# Refining an antibody interface on a transposase helix-turn-helix protein

The surface covered by this antibody Fv is a largely helical face of a bacterial transposase helix-turn-helix domain-containing protein. It combines a hydrophobic patch, several tyrosines and a basic stretch near the C-terminus.

Target sequence: MTYQKVKDLTNQEFKRLCGVRIETFTQMVKLVEENEKQKTKTGRPSKLSLENQVLMTLEYLREYRTYFHIGQHWGLNESTVYRIIRVYRKYFN

Starting Fv: VH: QITLKESGPTLVKPTQTLTLTCTVSGFSLTKYNVNWIRQPPGKALEWLGVIQIFGIITYNAAFMSRLTITKDNSKNQVVLTMNNMDPVDTATYYCARVNDKGPSLAFGYWGQGTLVTVSS VL: DIQMTQSPSSLSASVGDRVTITCKASQDIYYPVAWYQQKPGKAPKLLIYDASNRYTGVPDRFSGSGYGTDFTFTISSLQPEDIATYFCQQDFGRLLTFGQGTKLEIK

Backbone model:
Amino acid sequence: MTYQKVKDLTNQEFKRLCGVRIETFTQMVKLVEENEKQKTKTGRPSKLSLENQVLMTLEYLREYRTYFHIGQHWGLNESTVYRIIRVYRKYFN
Amino acid sequence: QITLKESGPTLVKPTQTLTLTCTVSGFSLTKYNVNWIRQPPGKALEWLGVIQIFGIITYNAAFMSRLTITKDNSKNQVVLTMNNMDPVDTATYYCARVNDKGPSLAFGYWGQGTLVTVSS
Amino acid sequence: DIQMTQSPSSLSASVGDRVTITCKASQDIYYPVAWYQQKPGKAPKLLIYDASNRYTGVPDRFSGSGYGTDFTFTISSLQPEDIATYFCQQDFGRLLTFGQGTKLEIK
Repeated sequence: MTYQKVKDLTNQEFKRLCGVRIETFTQMVKLVEENEKQKTKTGRPSKLSLENQVLMTLEYLREYRTYFHIGQHWGLNESTVYRIIRVYRKYFN
Repeated sequence: QITLKESGPTLVKPTQTLTLTCTVSGFSLTKYNVNWIRQPPGKALEWLGVIQIFGIITYNAAFMSRLTITKDNSKNQVVLTMNNMDPVDTATYYCARVNDKGPSLAFGYWGQGTLVTVSS
Repeated sequence: DIQMTQSPSSLSASVGDRVTITCKASQDIYYPVAWYQQKPGKAPKLLIYDASNRYTGVPDRFSGSGYGTDFTFTISSLQPEDIATYFCQQDFGRLLTFGQGTKLEIK
């Protein structure tokens, strides 16, 4: 479930798949953008877009899935999934 | 100065509903989550759950059927409601906020705690 | 669920001694372990986060280490004010869990 696949859904379809309304998702992405602007130059860039990082975090929070399961779904190592989700768990969880 | 303070009844009868309020100051509930954690006498801390800044709630599955967490951002209050209290639920109840150091979910800020006794 | 098994359950040491407490995670959690000090009737106080980082205002005698499943908390030179219960906490899993604690006493 990537952002490219869900970006054009209706609000009802988006909520059924992602667990939050499009407006809430947009606020989550905006929060992530604010935090990324405040990062020092020592911060490592993510390979995932901000929208995909939020979607992956929503999958973790909503679906009660393990980091390993999410990693198989997104094509990422479990440790990479953990490190991405951990950043957003502090705000979303 | 960041503070959290738990308030509510200290004695509850079995089967009754517990309601505790955490009042916070020095930070905004629109920016930081508040967690509920309890400690039975002489036992380990137990994380109960958290309400997020977007209103998403995560519960400890062991309490999920009888636990509700709500908040009012404008009043700086987070409310814990736990149904069907039992003597084993006797504990000190804390509200807590995560520290400001990176992505760690370690708790840097705690209320003083309130002891809730459940007995006939 | 990730269990944190702490040892020893109690420990008696003299002022100036080096004190070591361990936590073992029931699975590989990499490094997100915190250590707390709790005195009777008080809320916990955060000492160490992410296995090895001292929290703000924590004296240099407190340190932590570990990766994977085995984590260690050390007081390099025990002081009288260090009498407390110490416990670990993991934040890798969805359910945040705590060790049972180690009660530290002065001989």

Antibody residues are marked HC (heavy chain) or LC (light chain) and numbered sequentially along each chain. All structures and outcomes are computed rather than measured, with each change judged from its predicted interface. Every step alters the best design so far and is compared with it.

## 1. HC Thr58 to Tyr

Changing HC Thr58 to Tyr in CDR-H2 leaves the ranking about the same. Threonine has no steady target contact, whereas tyrosine reaches target Leu61. HC Phe54 meanwhile loses contact with target Phe92, which may offset the gain. The starting design stays.

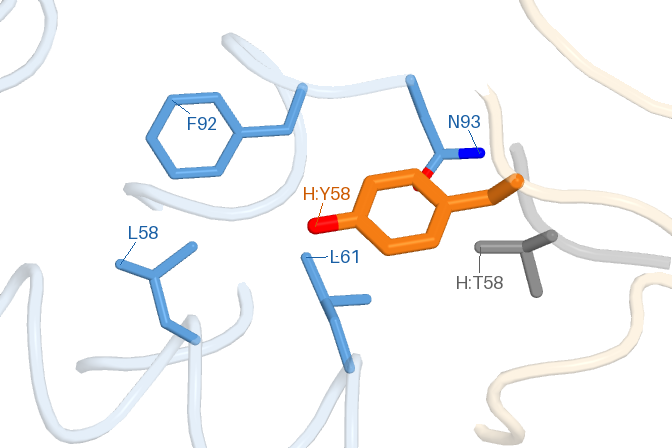
HC Thr58 (gray) to Tyr (orange), with target Leu58, Leu61, Phe92 and Asn93 in blue. Only one of the repeated predictions is pictured each time, with dashes for its possible hydrogen bonds; the text counts only contacts that most of the models share.

## 2. LC Phe92 to Glu

LC Phe92 to Glu, in CDR-L3, is disfavored by the calculation and set aside. Phenylalanine lies against target Tyr67 and Tyr82. Glutamate keeps the latter contact but loses both packing and a backbone hydrogen bond with target Tyr67, suggesting that these tyrosines suit a ring better than a carboxylate.

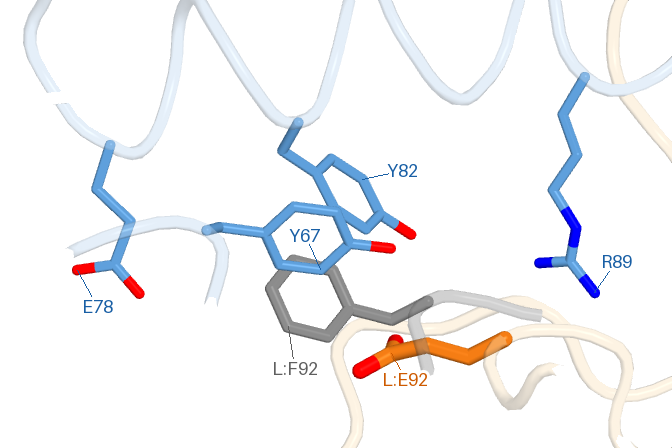
LC Phe92 to Glu, with target Tyr67, Glu78, Tyr82 and Arg89.

## 3. HC Gln52 to Tyr

With HC Gln52 to Tyr in CDR-H2, the modelled interface improves, and the change is carried forward. Tyrosine keeps glutamine's contacts with target Phe92 and Asn93 and adds target Leu61. Neighboring HC Ile53 gains a backbone-to-backbone hydrogen bond with target Phe92. The ring plausibly covers more hydrophobic surface while settling the loop.

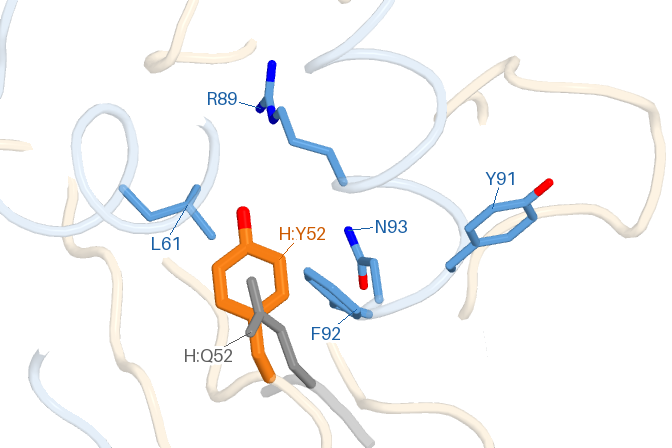
HC Gln52 to Tyr, with target Leu61, Arg89, Phe92 and Asn93.

## 4. HC Asn99 to Gly

The predicted effect of HC Asn99 to Gly in CDR-H3 is negative, so asparagine stays. Both residues hydrogen-bond to target Lys90 through their backbone, so direct contacts do not explain the result. Added flexibility may contribute, as the HC Ile53 bond and LC Tyr30's contact with target Tyr82 disappear.

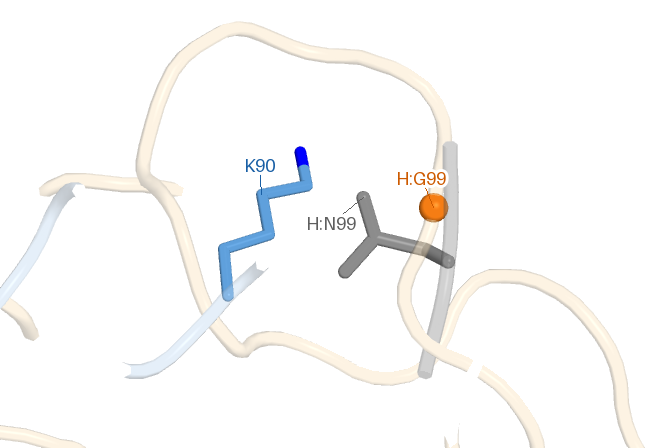
HC Asn99 to Gly, with target Lys90.

## 5. HC Ile56 to Leu

HC Ile56 to Leu, in CDR-H2, ranks worse and is dropped. Isoleucine touches target Val20 and Leu61, but leucine reaches only the valine. HC Ile53 also loses its bond and packing with target Phe92. Since the two side chains are isomers, the position of the branch appears to matter.

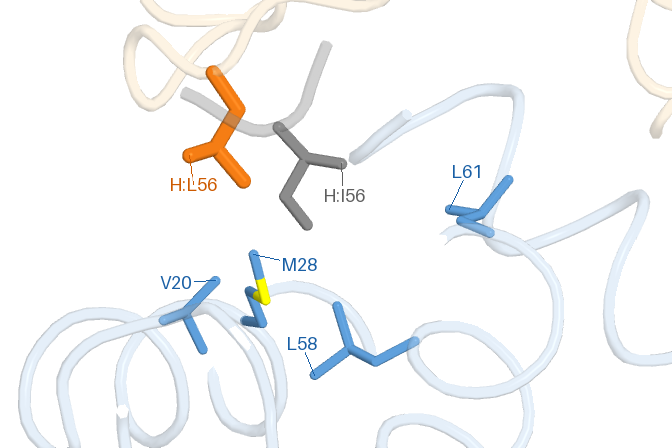
HC Ile56 to Leu, with target Val20, Met28, Leu58 and Leu61.

## 6. HC Phe54 to Arg

Changing HC Phe54 to Arg in CDR-H2 is predicted to be severely damaging, and phenylalanine remains. Its ring nestles among target Thr24, Gln27, Met28 and Leu31, whereas arginine leaves this patch and only grazes target Asn93. Neighboring HC Tyr52 and HC Ile53 lose contacts too. A charged group is probably a poor match for this largely nonpolar site.

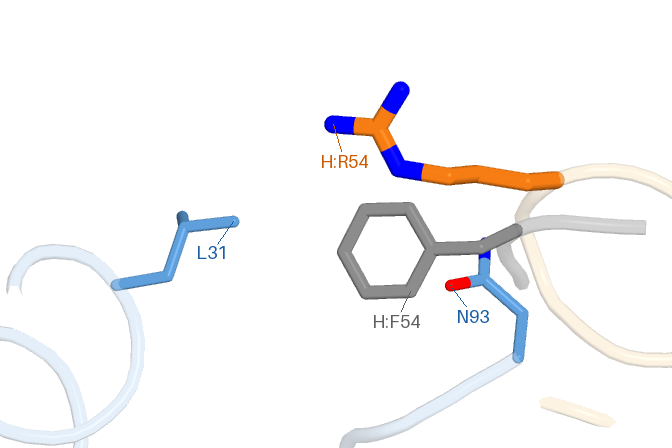
HC Phe54 to Arg, with the old binder laid onto the new pose beside target Leu31 and Asn93.

## 7. HC Pro103 to Glu

With HC Pro103 to Glu in CDR-H3, the modelled interface deteriorates, so proline is retained. Proline rests against target Arg86 and Val87. Glutamate gives up the valine and forms a salt bridge with the arginine, while LC Asp91 loses its own bridge to that residue. The new charge seems to displace an existing partner.

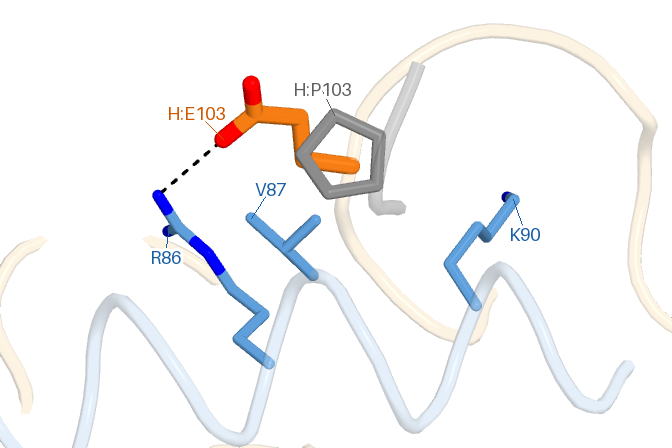
HC Pro103 to Glu, with target Arg86, Val87 and Lys90.

## 8. HC Tyr52 to Arg

HC Tyr52 to Arg is disfavored by the calculation, leaving tyrosine in place. Both side chains contact target Leu61, Phe92 and Asn93, but with arginine, backbone hydrogen bonds from HC Ile53, HC Lys101 and LC Gly93 are lost. Reaching these partners is apparently insufficient, and a rigid ring may position the loops better.

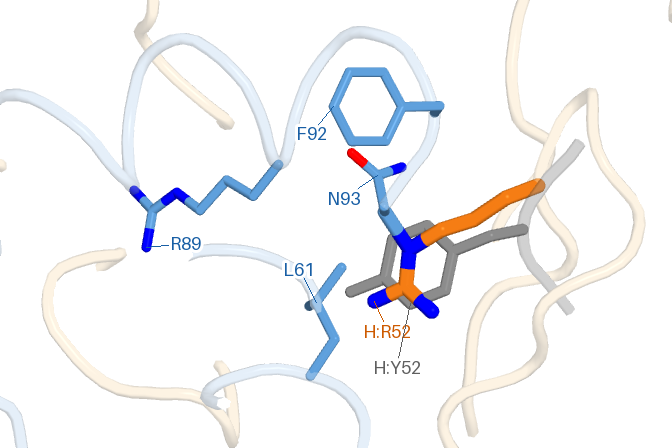
HC Tyr52 to Arg, with target Leu61, Arg89, Phe92 and Asn93.

## 9. LC Arg94 to Phe

LC Arg94 to Phe, in CDR-L3, is predicted to be tolerated but brings no gain and is not kept. Both residues lie against target Tyr60 and Tyr64. Phenylalanine gives up the side-chain hydrogen bond to the backbone of target Tyr60, adding contact with target Leu61 and a backbone bond to target Arg89. The exchange appears even.

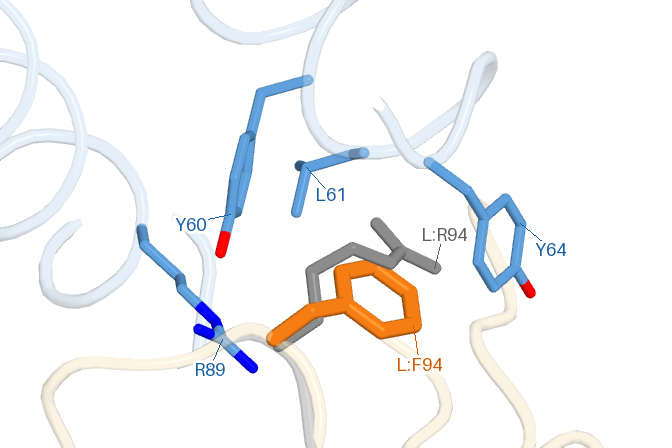
LC Arg94 to Phe, with target Tyr60, Leu61, Tyr64 and Arg89.

## 10. LC Arg94 to Lys

The predicted effect of LC Arg94 to Lys is neutral, and arginine stays. Lysine loses contact with target Tyr64, and its side chain hydrogen-bonds to the target backbone at Leu61 and Glu63 instead of Tyr60. This stretch seems to offer several comparable arrangements.

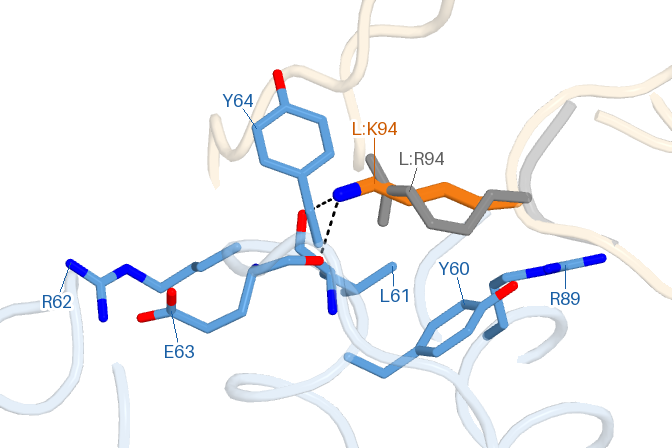
LC Arg94 to Lys, with target Tyr60, Leu61, Glu63 and Tyr64.

## 11. HC Ser104 to Ile

HC Ser104 to Ile, in CDR-H3, ranks worse and is discarded. Serine's backbone hydrogen-bonds to target Lys90, which isoleucine scarcely reaches, and several CDR-H2 contacts are also lost. The bulkier side chain may shift how the antibody sits.

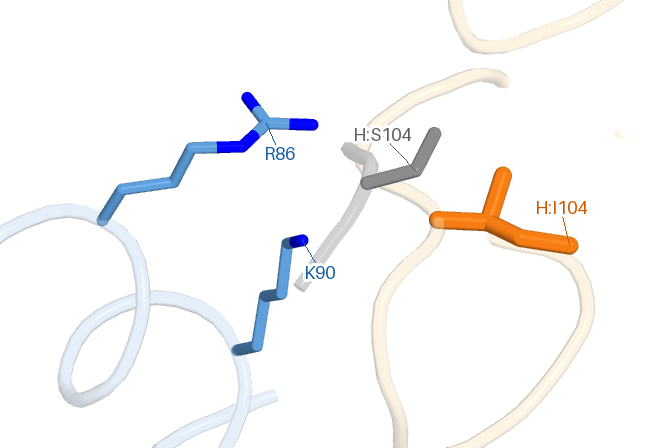
HC Ser104 to Ile, with target Arg86 and Lys90.

## 12. HC Ser104 to Thr

When HC Ser104 changes to Thr, the modelled interface deteriorates sharply, so serine stays. The backbone bond to target Lys90 survives, but HC Pro103 loses target Val87 and HC Tyr52 loses target Asn93. Even one added methyl group may disturb the loop, although these losses hardly explain so large an effect.

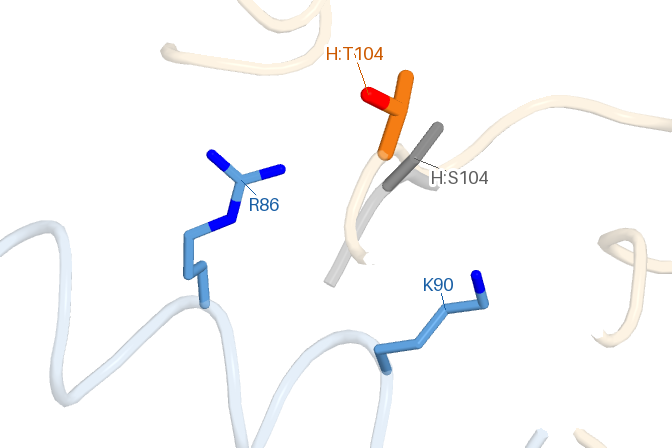
HC Ser104 to Thr, with target Arg86 and Lys90.

## 13. HC Ser104 to Gln

HC Ser104 to Gln is strongly disfavored by the calculation and is not adopted. The backbone bond to target Lys90 again persists, yet HC Tyr52 parts from target Phe92 and Asn93, and the HC Ile53 bond breaks. All three replacements are larger than serine, suggesting limited room, though the penalty does not simply follow size.

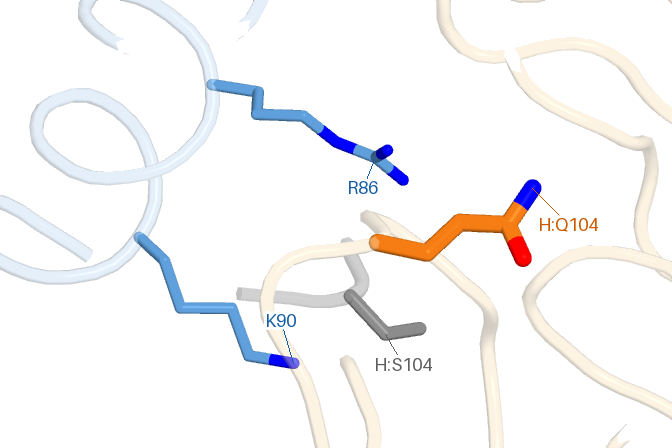
HC Ser104 to Gln, with target Arg86 and Lys90.

## 14. HC Val98 to Ile

Changing HC Val98 to Ile in CDR-H3 leaves the modelled interface essentially unchanged, and valine is kept. Either residue meets target Lys90 and Asn93, so the extra carbon seems to fit without finding a new partner.

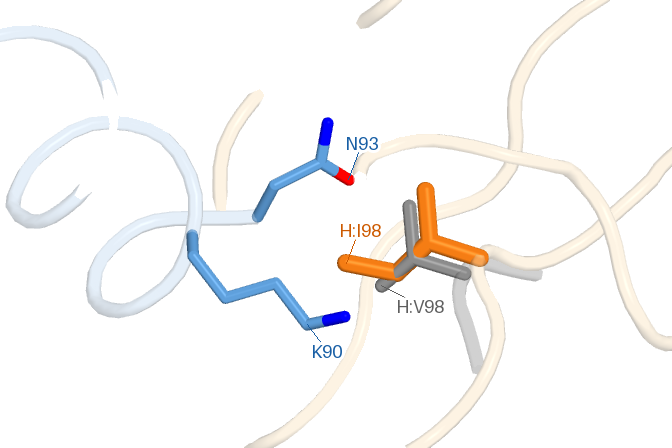
HC Val98 to Ile, with target Lys90 and Asn93.

## 15. LC Tyr30 to Phe

LC Tyr30 to Phe, in CDR-L1, ranks about level with the best design so far, which stands. Both rings contact target Ser79 and Tyr82, implying that the hydroxyl contributes little.

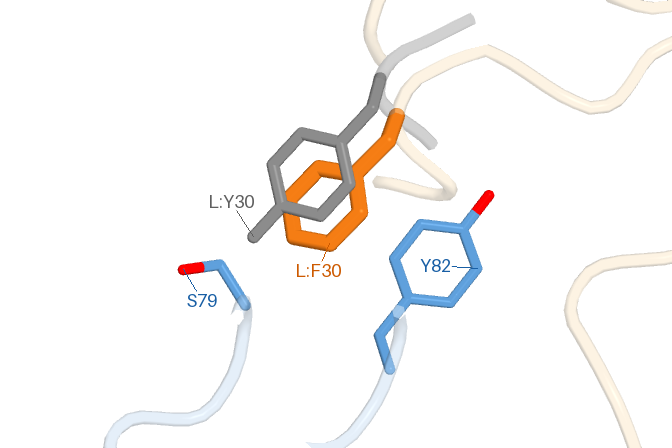
LC Tyr30 to Phe, with target Ser79 and Tyr82.

## 16. HC Asn33 to Gly

HC Asn33 to Gly, in CDR-H1, is predicted to be highly advantageous and is carried forward. Asparagine hydrogen-bonds to the backbone of target Phe92, whereas glycine only brushes target Phe92 and Asn93. Elsewhere, HC Leu105 gains contact with target Asn93 and HC Thr58 bonds to the backbone of target Leu61, although HC Lys101, LC Tyr30 and LC Pro32 each lose a contact. Removing the side chain may let the target's C-terminus settle more comfortably among the loops.

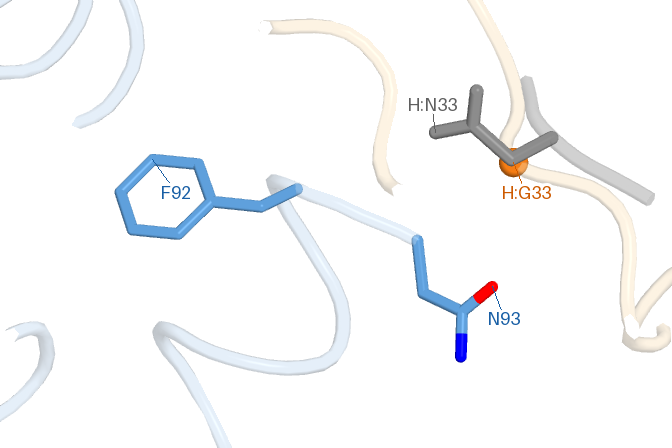
HC Asn33 to Gly, with target Phe92 and Asn93.

## 17. LC Arg94 to Lys

Repeated with HC Gly33 present, LC Arg94 to Lys again has a neutral predicted effect and is not kept. Lysine still lies against target Tyr60 but loses target Tyr64, and the side-chain hydrogen bond moves to the backbone of target Glu63. One polar contact seems to substitute for another.

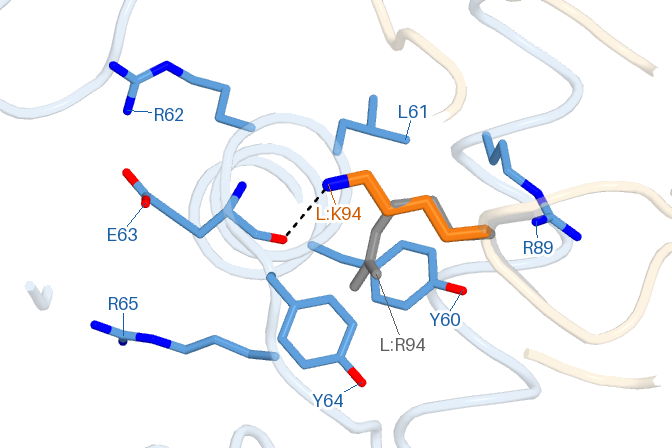
LC Arg94 to Lys, with target Tyr60, Glu63, Tyr64 and Arg65.

## The resulting design and the target's preferences

The best design overall combines HC Gln52 to Tyr with HC Asn33 to Gly. It ranks far better than the start, and its interface is predicted with confidence.

Final Fv: VH: QITLKESGPTLVKPTQTLTLTCTVSGFSLTKYGVNWIRQPPGKALEWLGVIYIFGIITYNAAFMSRLTITKDNSKNQVVLTMNNMDPVDTATYYCARVNDKGPSLAFGYWGQGTLVTVSS VL: DIQMTQSPSSLSASVGDRVTITCKASQDIYYPVAWYQQKPGKAPKLLIYDASNRYTGVPDRFSGSGYGTDFTFTISSLQPEDIATYFCQQDFGRLLTFGQGTKLEIK

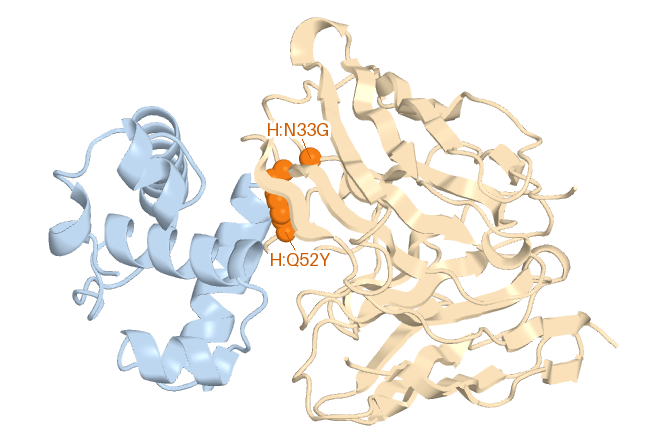
The whole final complex, with the target pale blue, the binder pale orange and the changed positions, HC Gly33 and HC Tyr52, as orange spheres.

The predictions favor a hydrophobic, closely fitted CDR-H2: an aromatic HC Phe54 against target Met28 and Leu31, HC Tyr52 spanning target Leu61 and Phe92, and a β-branched HC Ile56 beside target Val20. The backbone bond between HC Ile53 and target Phe92 is a useful sign of this fit, being lost in many of the disfavored designs.

Around the target's C-terminal stretch, the calculation prefers compact residues, namely HC Gly33, HC Pro103 and HC Ser104, although glycine is disfavored in place of HC Asn99. The CDR-H3 backbone engages target Lys90, LC Asp50 and LC Asp91 pair with target Arg86, and the ring of LC Phe92 covers target Tyr67 and Tyr82. LC Arg94, LC Tyr30 and HC Val98 tolerate the replacements tried without predicted gain.

The predictions argue against putting charges in place of the rings at HC Tyr52, HC Phe54 and LC Phe92, adding a competing acid at HC Pro103, or enlarging HC Ser104.